# Designing a minibinder for an ankyrin repeat protein

The target, an ankyrin repeat domain-containing protein from Alicyclobacillus fastidiosus (possibly just one domain): MEFIKHDDPLAISFVRAVKTGNLDALRRLLNEVPGLASKRAIDNKGGSRTTLHVVTDWPGYYPNGPVIVKMLIDAGADPNGSATGGTFSETPLHWAASSDDVDVAAALIDGGANIEVSGGQLVVATAHHWTMQ

The starting minibinder, 83 residues long: SVDYDKVYGVVEDYIAALEEIERTVRSEEEQDRLFKAARKEVIRKLFEELKANEDVKLQLLDLIAENKPYAMLDVVKAAKAAQ

Predicted starting complex, target first:
């Protein structure tokens, strides 16, 4: 199954592990639920987000964020998967740029995330900001 | 274990930084940059002080995301009382 409801206990446990940076809990969930890293959470309005959108979500800066990105990609998450149900189809890199989470953005790029100039005003602005730092 | 007086001080410093930025910074772009820097700093300090207390971390993260910094003080007081 490709989707998990956002209020499913599995989805809640996953979000908790990511937002608290709990690598042991995340590793356990990934081992216990084959294909978890490639699943999507679906909300009550039919919008969906990937597991990588959780680690890039506002406010950002979750502890171990870059490590979690690598763990999810290694376990099958697509770094170029887009969230659905919003005005724009945003990738995890768009969300990392919006949060100004440089270290997570770098981990996404190392894992194969596209830096898309044509549709990515936010990505371009964040890249400019990073070079100034 | 958790020093909730330190955690309370971290939240107070965050609130003071937000109020100072709002009061003194005229550029919307510079305000946004400074607000993001303050959020990065408060998250870093909170996770350092809260150790393994995941419930309090999640509650404070939610309030940061919702821009409800004053409510964070109530969460810290309740956590101190429950310890």
């Amino acid at each position: 199954m490709e989707f998990i409801k956002h209020d499913d206990p599995l989805a809640i446990s996953f979000v908790r592990a990511v937002k608290t940076g709990n690598l042991d809990a995340l590793r356990r969930l990934l081992n216990e639920v084959p294909g978890l890293a490639s699943k999507r959470a679906i909300d009550n309005k039919g919008g969906s987000r990937t597991t990588l959108h959780v680690v890039t979500d506002w406010p950002g800066y979750y502890p171990n964020g870059p490590v979690i990105v690598k763990m999810l990609i290694d376990a099958g998450a697509d770094p170029n998967g887009s969230a659905t149900g919003g005005t724009f189809s945003e990738t995890p890199l768009h969300w990392a740029a919006s949060s100004d989470d440089v270290d997570v953005a770098a981990a996404l790029i190392d894992g194969g995330a596209n830096i898309e100039v044509s549709g990515g005003q936010l990505v371009v602005a964040t890249a400019h900001h990073w070079t100034m730092q | 274990s958790v020093d909730y007086d330190k955690v309370y001080g971290v939240v107070e410093d965050y609130i003071a930084a937000l109020e100072e930025i709002e009061r003194t910074v005229r550029s919307e772009e510079e305000q946004d940059r400074l607000f993001k820097a303050a959020r990065k700093e408060v998250i870093r300090k909170l996770f350092e002080e809260l150790k393994a207390n995941e419930d309090v971390k999640l509650q404070l993260l939610d309030l940061i995301a919702e821009n409800k910094p004053y409510a964070m003080l109530d969460v810290v007081k309740a956590a101190k009382a429950a310890q």

The site on the target includes a helical patch (R16, K19, T20), nearby N22, a loop rich in aromatic rings and prolines (W58 to P63), and the stretch around S99. The binder faces it with helices 2 and 3.

All structures and binding effects described here come from a structure prediction model, not from laboratory experiments. Each mutant is built from and compared with the incumbent, the best design so far. Replacements always belong to the binder.

## The periphery and the target's helical patch

Mutant 1. Binder A71, in helix 4, has no steady contact with the target. What does A71E do?

Prediction: Computed binding is about the same, and the incumbent stays. The glutamate finds no partner either, which probably explains why its charge matters so little.

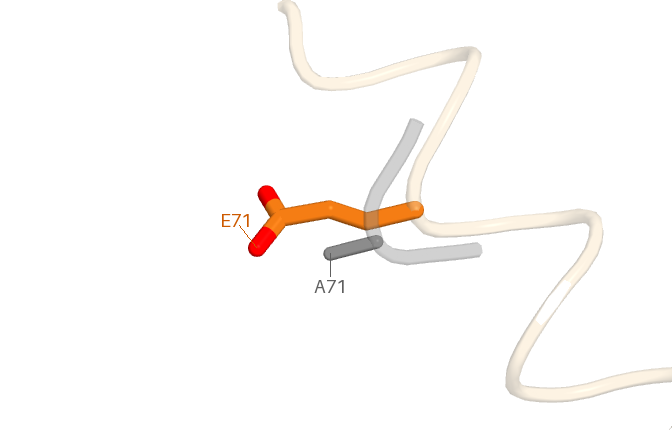
A71E, with the old side chain gray and the new one orange; target residues, blue in the close-ups, are too distant to appear here. Only one of the repeated predictions is pictured each time, with dashes for its possible hydrogen bonds; a bond that most other predictions lack is treated as absent in the text.

Mutant 2. Binder E54, in helix 3, forms a salt bridge with target R16, hydrogen-bonds to target T20 and N22, and rests against T20. What follows from E54S?

Prediction: The mutant is predicted to bind far more weakly, and the model cannot place it reliably. Serine is probably too short to reach these partners, and it has no charge to pair with arginine.

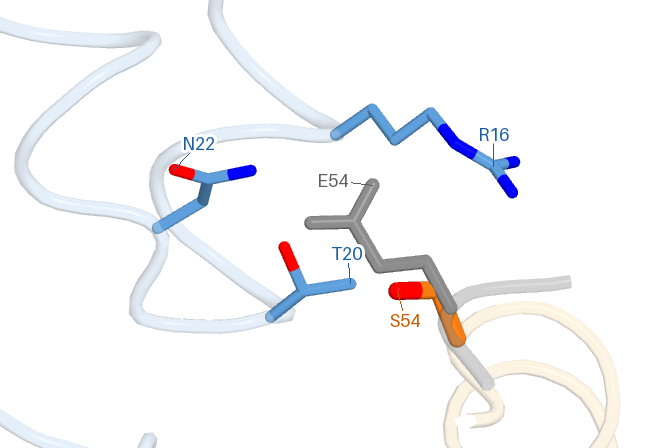
E54S beside target R16, T20 and N22.

Mutant 3. In binder helix 2, K36 hydrogen-bonds to the backbone of target S98, and F47 lies against target T20 and P63. In helix 3, D62 grazes target K19. How do K36M, F47D and D62W fare together?

Prediction: This combination is expected to bind far more weakly, with no dependable docking. Aspartate in place of a packed ring is plausibly costly, but the effects cannot be separated.

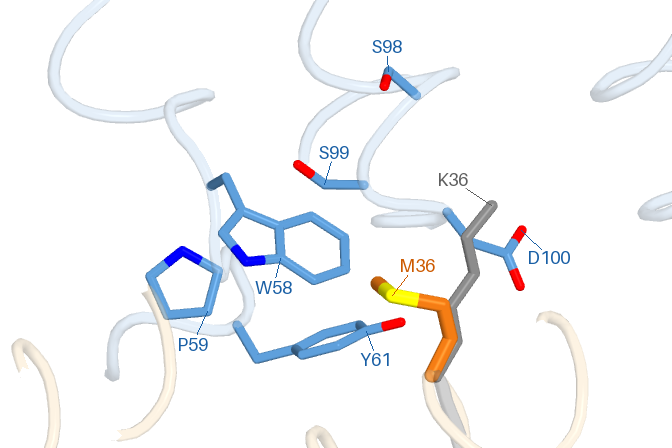
K36M overlaid on the earlier pose, near target W58, Y61, S98 and D100.

Mutant 4. Binder L61, in helix 3, nestles against target K19 and Y62. What happens with L61E?

Prediction: Modelled binding is much weaker, and no clear arrangement emerges. Despite the nearby lysine, this spot seems to favor a nonpolar side chain, since a carboxylate is costly to remove from water.

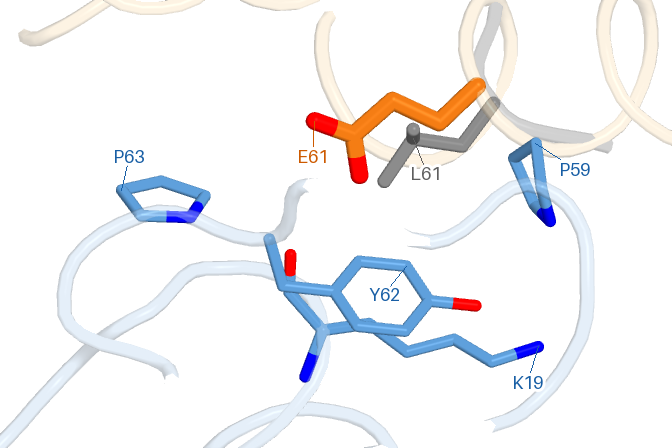
L61E overlaid on the earlier pose, with target K19, P59, Y62 and P63.

Mutant 5. Binder L58, also in helix 3, sits against target R16, K19 and T20. What is the effect of L58Y?

Prediction: With tyrosine, the design is predicted to bind far more weakly, and its position becomes uncertain. Leucine can fit along the hydrocarbon stems of arginine and lysine, where a longer, rigid ring may lack room.

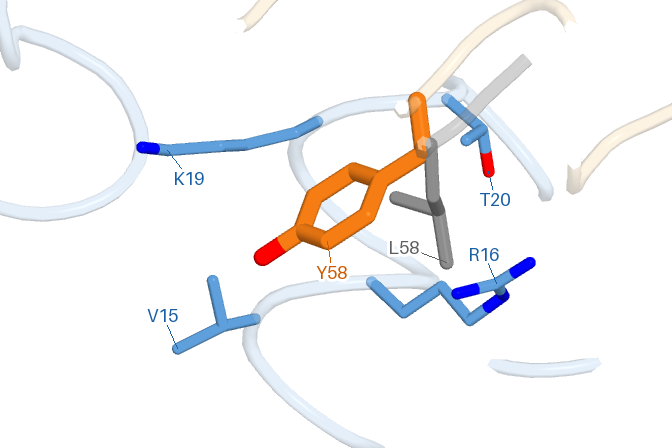
L58Y among target V15, R16, K19 and T20.

## Helix 2 and the target's loops

Mutant 6. In binder helix 2, K36 bonds to the backbone of target S98, while R39 leans on target W58. What do K36Q and R39K do?

Prediction: The pair is predicted to bind far more weakly, without a reliable placement. Lysine keeps arginine's charge but lacks its flat guanidinium group, and glutamine removes a charge. Either loss could matter.

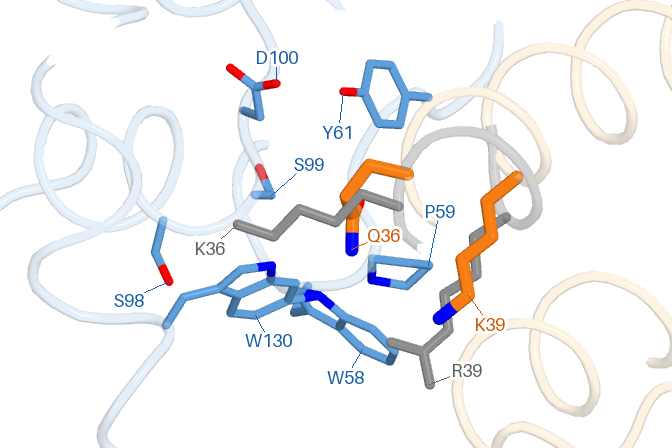
K36Q and R39K near target W58, P59, Y61, S98 and D100.

Mutant 7. Binder E29, in helix 2, makes no lasting target contact. What comes of E29F?

Prediction: The mutant is predicted to bind more tightly and becomes the incumbent, so E29F is carried forward. Phenylalanine makes no lasting contact either, leaving the gain unexplained.

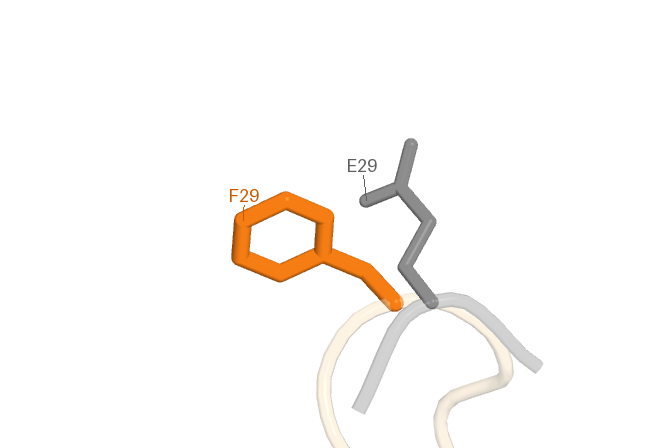
E29F, with no target residue close enough to draw.

Mutant 8. In this incumbent, binder K36 touches target D100, and binder K40, a helical turn along, lies against target Y61. How do K36V and K40I fare?

Prediction: Much weaker binding is computed, with no trustworthy complex. These short, branched side chains may lack the reach and positive charge that suit lysine to an aromatic surface with an acidic edge.

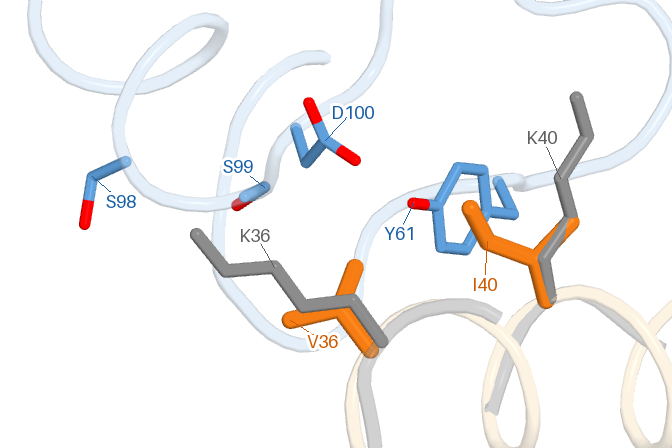
K36V and K40I overlaid on the earlier pose, with target Y61, S98, S99 and D100.

Mutant 9. Binder F47 contacts target T20 and P63. What does F47H do on its own?

Prediction: It is predicted to bind more weakly. Histidine keeps only target P63, and the binder shifts. Binder A65 gains packing against target W58, but binder E54 loses its hydrogen bonds to target T20 and N22, and binder L61 leaves target K19. In this background, the smaller, more polar ring may support the neighboring contacts less well.

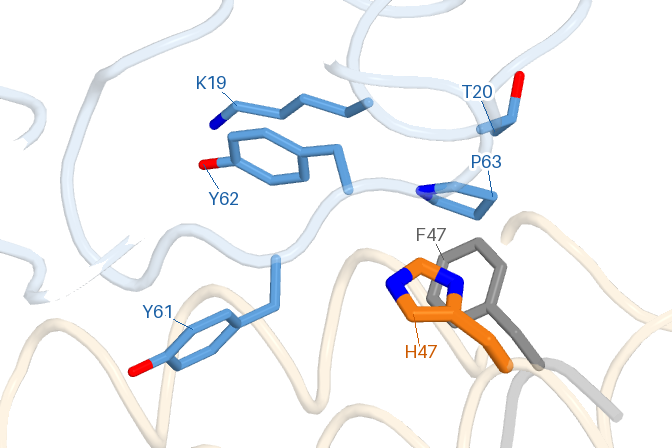
F47H beside target K19, T20, Y61, Y62 and P63.

Mutant 10. Binder K40 meets target Y61, binder I43 in helix 2 meets target P59 and Y61, and binder L58 meets the helical patch. What follows from K40W, I43W and L58W?

Prediction: The design is expected to bind far more weakly, and the model finds no convincing fit. The tryptophans probably crowd an already packed surface, though none can be singled out.

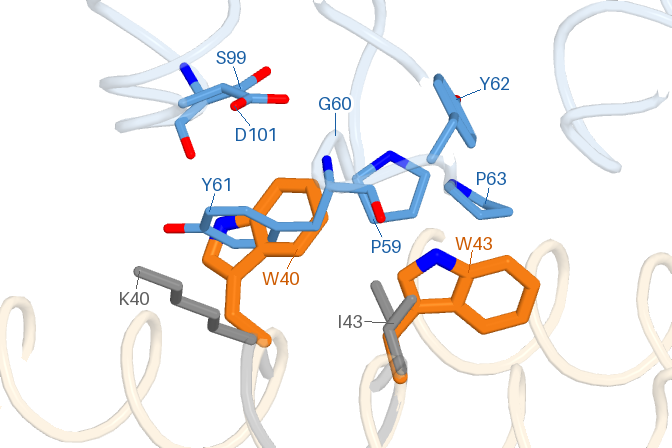
K40W and I43W overlaid on the earlier pose, near target P59, Y61, Y62 and S99.

Mutant 11. Binder I43 touches target P59 and Y61, and binder L61 touches target K19 and Y62. Binder A65, in helix 3, rests on target P59 and hydrogen-bonds through its backbone to target W58. What do I43K, L61Y and A65S do?

Prediction: Binding is modelled as far weaker, with the docking unresolved. Adding charge, bulk and polarity at once plausibly spoils the nonpolar face covering the target's aromatic loop.

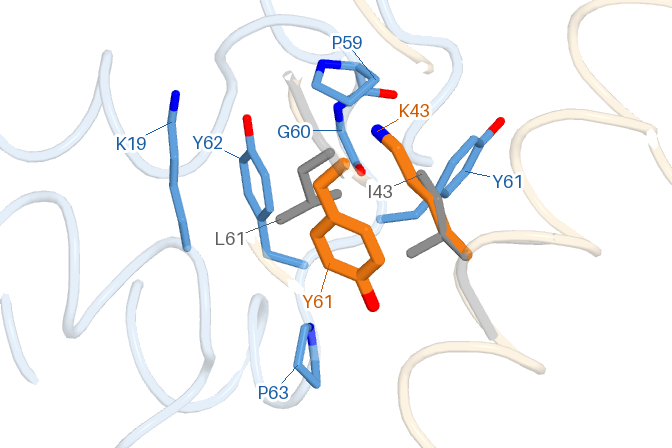
I43K and L61Y overlaid on the earlier pose, near target K19, P59, Y61 and Y62.

## Around target T20 and P63

Mutant 12. Binder F47 lies against target T20 and P63, while binder E54 engages target R16, T20 and N22. What happens with F47Y and E54Q?

Prediction: The mutant is predicted to bind far more weakly. Tyrosine contacts target Y62 and P63; glutamine still touches target T20 but lacks the salt bridge and hydrogen bonds. Binder L61 loses target K19 and Y62, and binder A65 trades packing on target P59 for W58. The missing charge is a likely contributor, although the tyrosine may share responsibility.

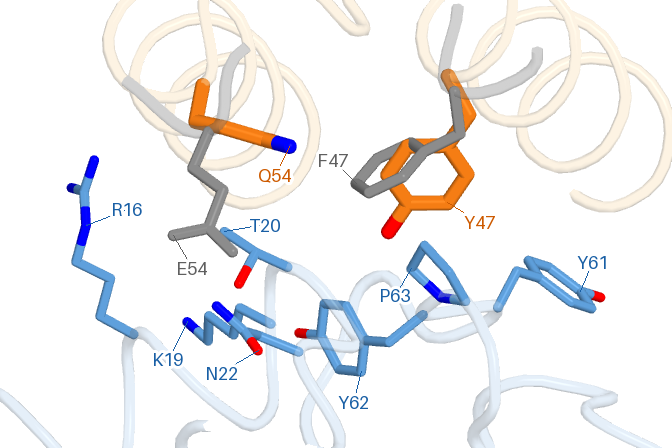
F47Y and E54Q near target R16, T20, N22, Y62 and P63.

Mutant 13. Neither binder K57, in helix 3, nor binder Y70, in helix 4, touches the target consistently. What do K57F and Y70K do?

Prediction: This design is predicted to bind more tightly, and both replacements enter the incumbent. Binder F57 now covers target T20 and P63, while K70 has no steady partner. The binder shifts: its L61 gains target P59 and loses K19, its F47 leaves target T20, and its E54 loses the hydrogen bond to that threonine. The new ring's nonpolar packing is a plausible cause, but K57F is not tested alone.

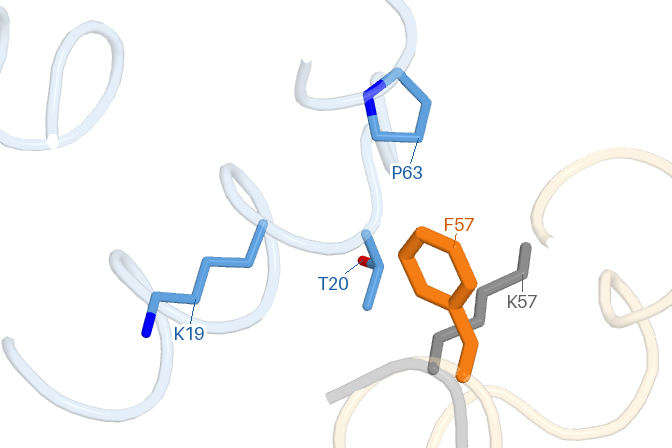
K57F beside target K19, T20 and P63.

Mutant 14. Binder R39 now lies against target W58, P59 and Y61 and hydrogen-bonds to the backbones of target P59 and S99. Binder I43 touches target Y61, and binder F57 touches target T20 and P63. How do R39D, I43S and F57N fare?

Prediction: Far weaker binding is expected, and no reliable complex results. Reversing a charge near the target's acidic edge while swapping nonpolar side chains for smaller polar ones probably removes support across the interface.

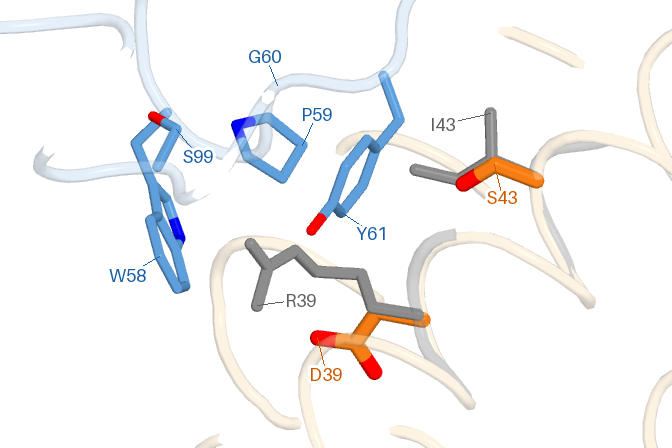
R39D and I43S overlaid on the earlier pose, with target W58, P59, G60, Y61 and S99.

Mutant 15. Binder E54 pairs with target R16, touches T20 and hydrogen-bonds to N22, while binder L58 rests on the helical patch. What comes of E54L and L58R?

Prediction: The mutant is predicted to bind far more weakly and cannot be positioned with confidence. Leucine cannot form the salt bridge, and the added arginine may be repelled by target R16 and K19.

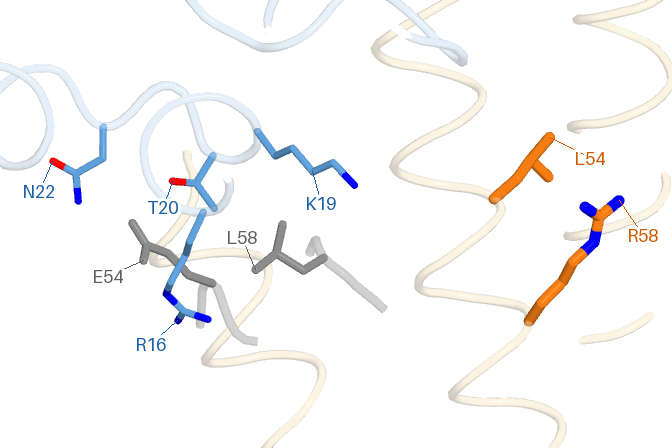
E54L and L58R overlaid on the earlier pose, with target R16, K19, T20 and N22.

Mutant 16. Starting from those same contacts of binder E54, what does E54K do alone?

Prediction: It is expected to bind more weakly. Lysine keeps the packing against target T20 but loses R16 and N22. This fits a preference for an acid here, though the contacts do not explain why the drop is milder than for E54S in the starting design.

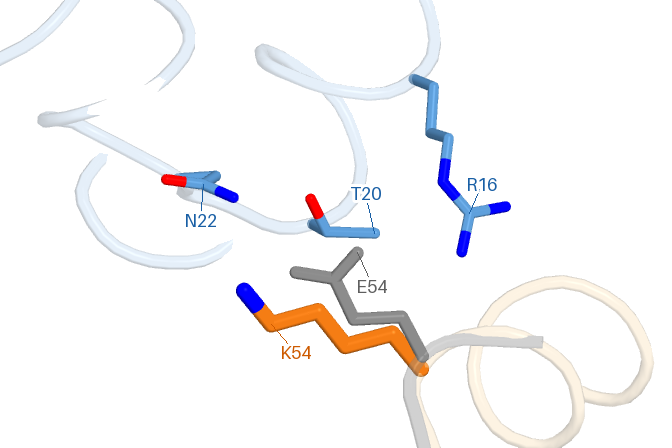
E54K beside target R16, T20 and N22.

## The edge at target P63 and the binder's loops

Mutant 17. Binder F47 now touches only target P63. Binder N67, in a loop, and A79, in helix 4, have no steady target partners. What follows from F47H, N67G and A79G?

Prediction: The design is predicted to bind more tightly, and all three replacements are carried forward. Histidine keeps target P63 and adds a hydrogen bond to the backbone of target T20; neither glycine gains a contact. Unlike in mutant 9, binder F57 covers target T20, perhaps freeing position 47 for a polar role. The glycines could also contribute.

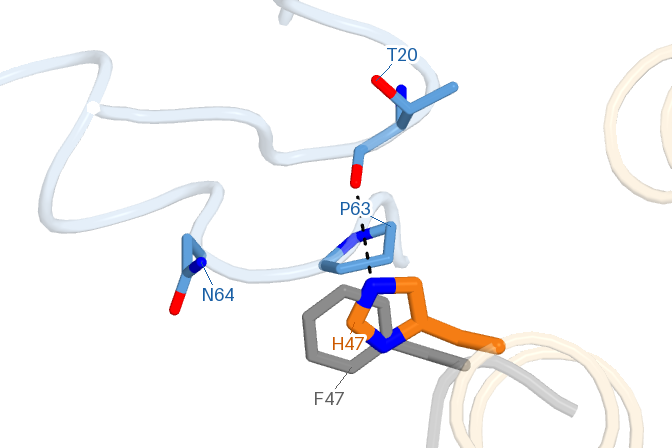
F47H beside target T20, P63 and N64.

Mutant 18. Binder loop residues S27 and K68 make no persistent target contact. What do S27D and K68R do?

Prediction: Computed binding is essentially unchanged, so the incumbent stays. Neither new side chain engages the target, and binder I43 loses its contact with target P59 at no evident cost.

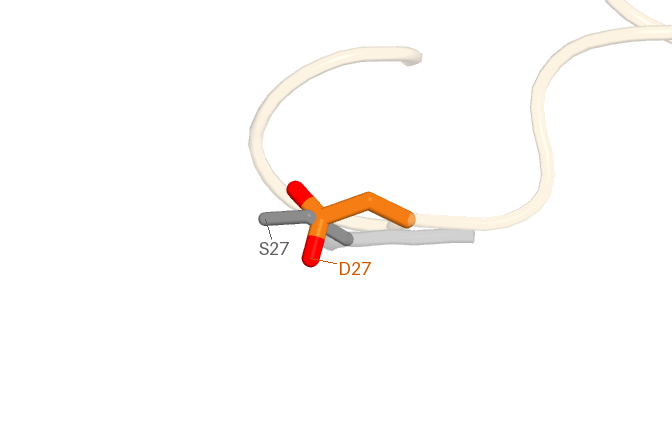
S27D, with no target residue close enough to draw.

## The interface as a whole

The best design overall is mutant 17: SVDYDKVYGVVEDYIAALEEIERTVRSEFEQDRLFKAARKEVIRKLHEELKANEDVFLQLLDLIAEGKPKAMLDVVKAGKAAQ

It carries E29F, F47H, K57F, N67G, Y70K and A79G. It is predicted to bind far more tightly than the starting design, and its interface is modelled with confidence.

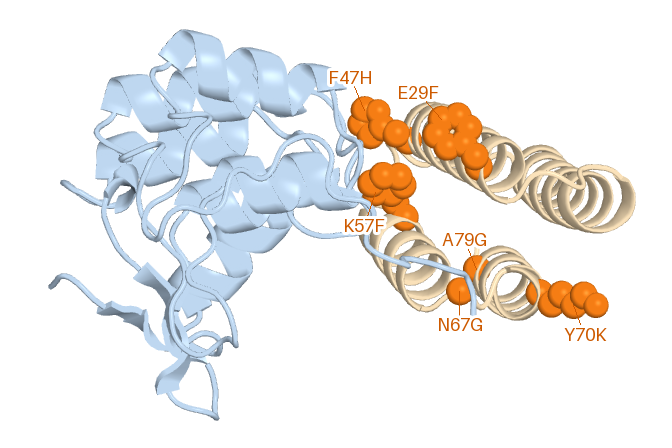
The final complex, with the target pale blue, the binder pale orange and side chains that differ from the start as orange spheres.

At the target's helical patch, the predictions favor acids beside nonpolar packing. Binder E54 and D55 form salt bridges with target R16, although D55 is never varied. A leucine at binder position 58 fits against target R16, K19 and T20. Target T20 and P63 accommodate phenylalanine at binder position 57, with a hydrogen-bonding histidine at 47 favored only in the final combination.

Over the target's aromatic loop, they favor modest nonpolar side chains at binder I43, L61 and A65, bordered by long basic ones. Binder R39 combines packing with hydrogen bonds to the target backbone, binder K36 touches target D100, and binder K40 lies on target Y61 while pairing with target D103. Apart from L61, these positions change only in combinations, so their individual needs are less certain.

The predictions argue against removing the acid at binder position 54, enlarging the side chain at 58, putting charge into the nonpolar face, or stripping helix 2 of its basic contacts.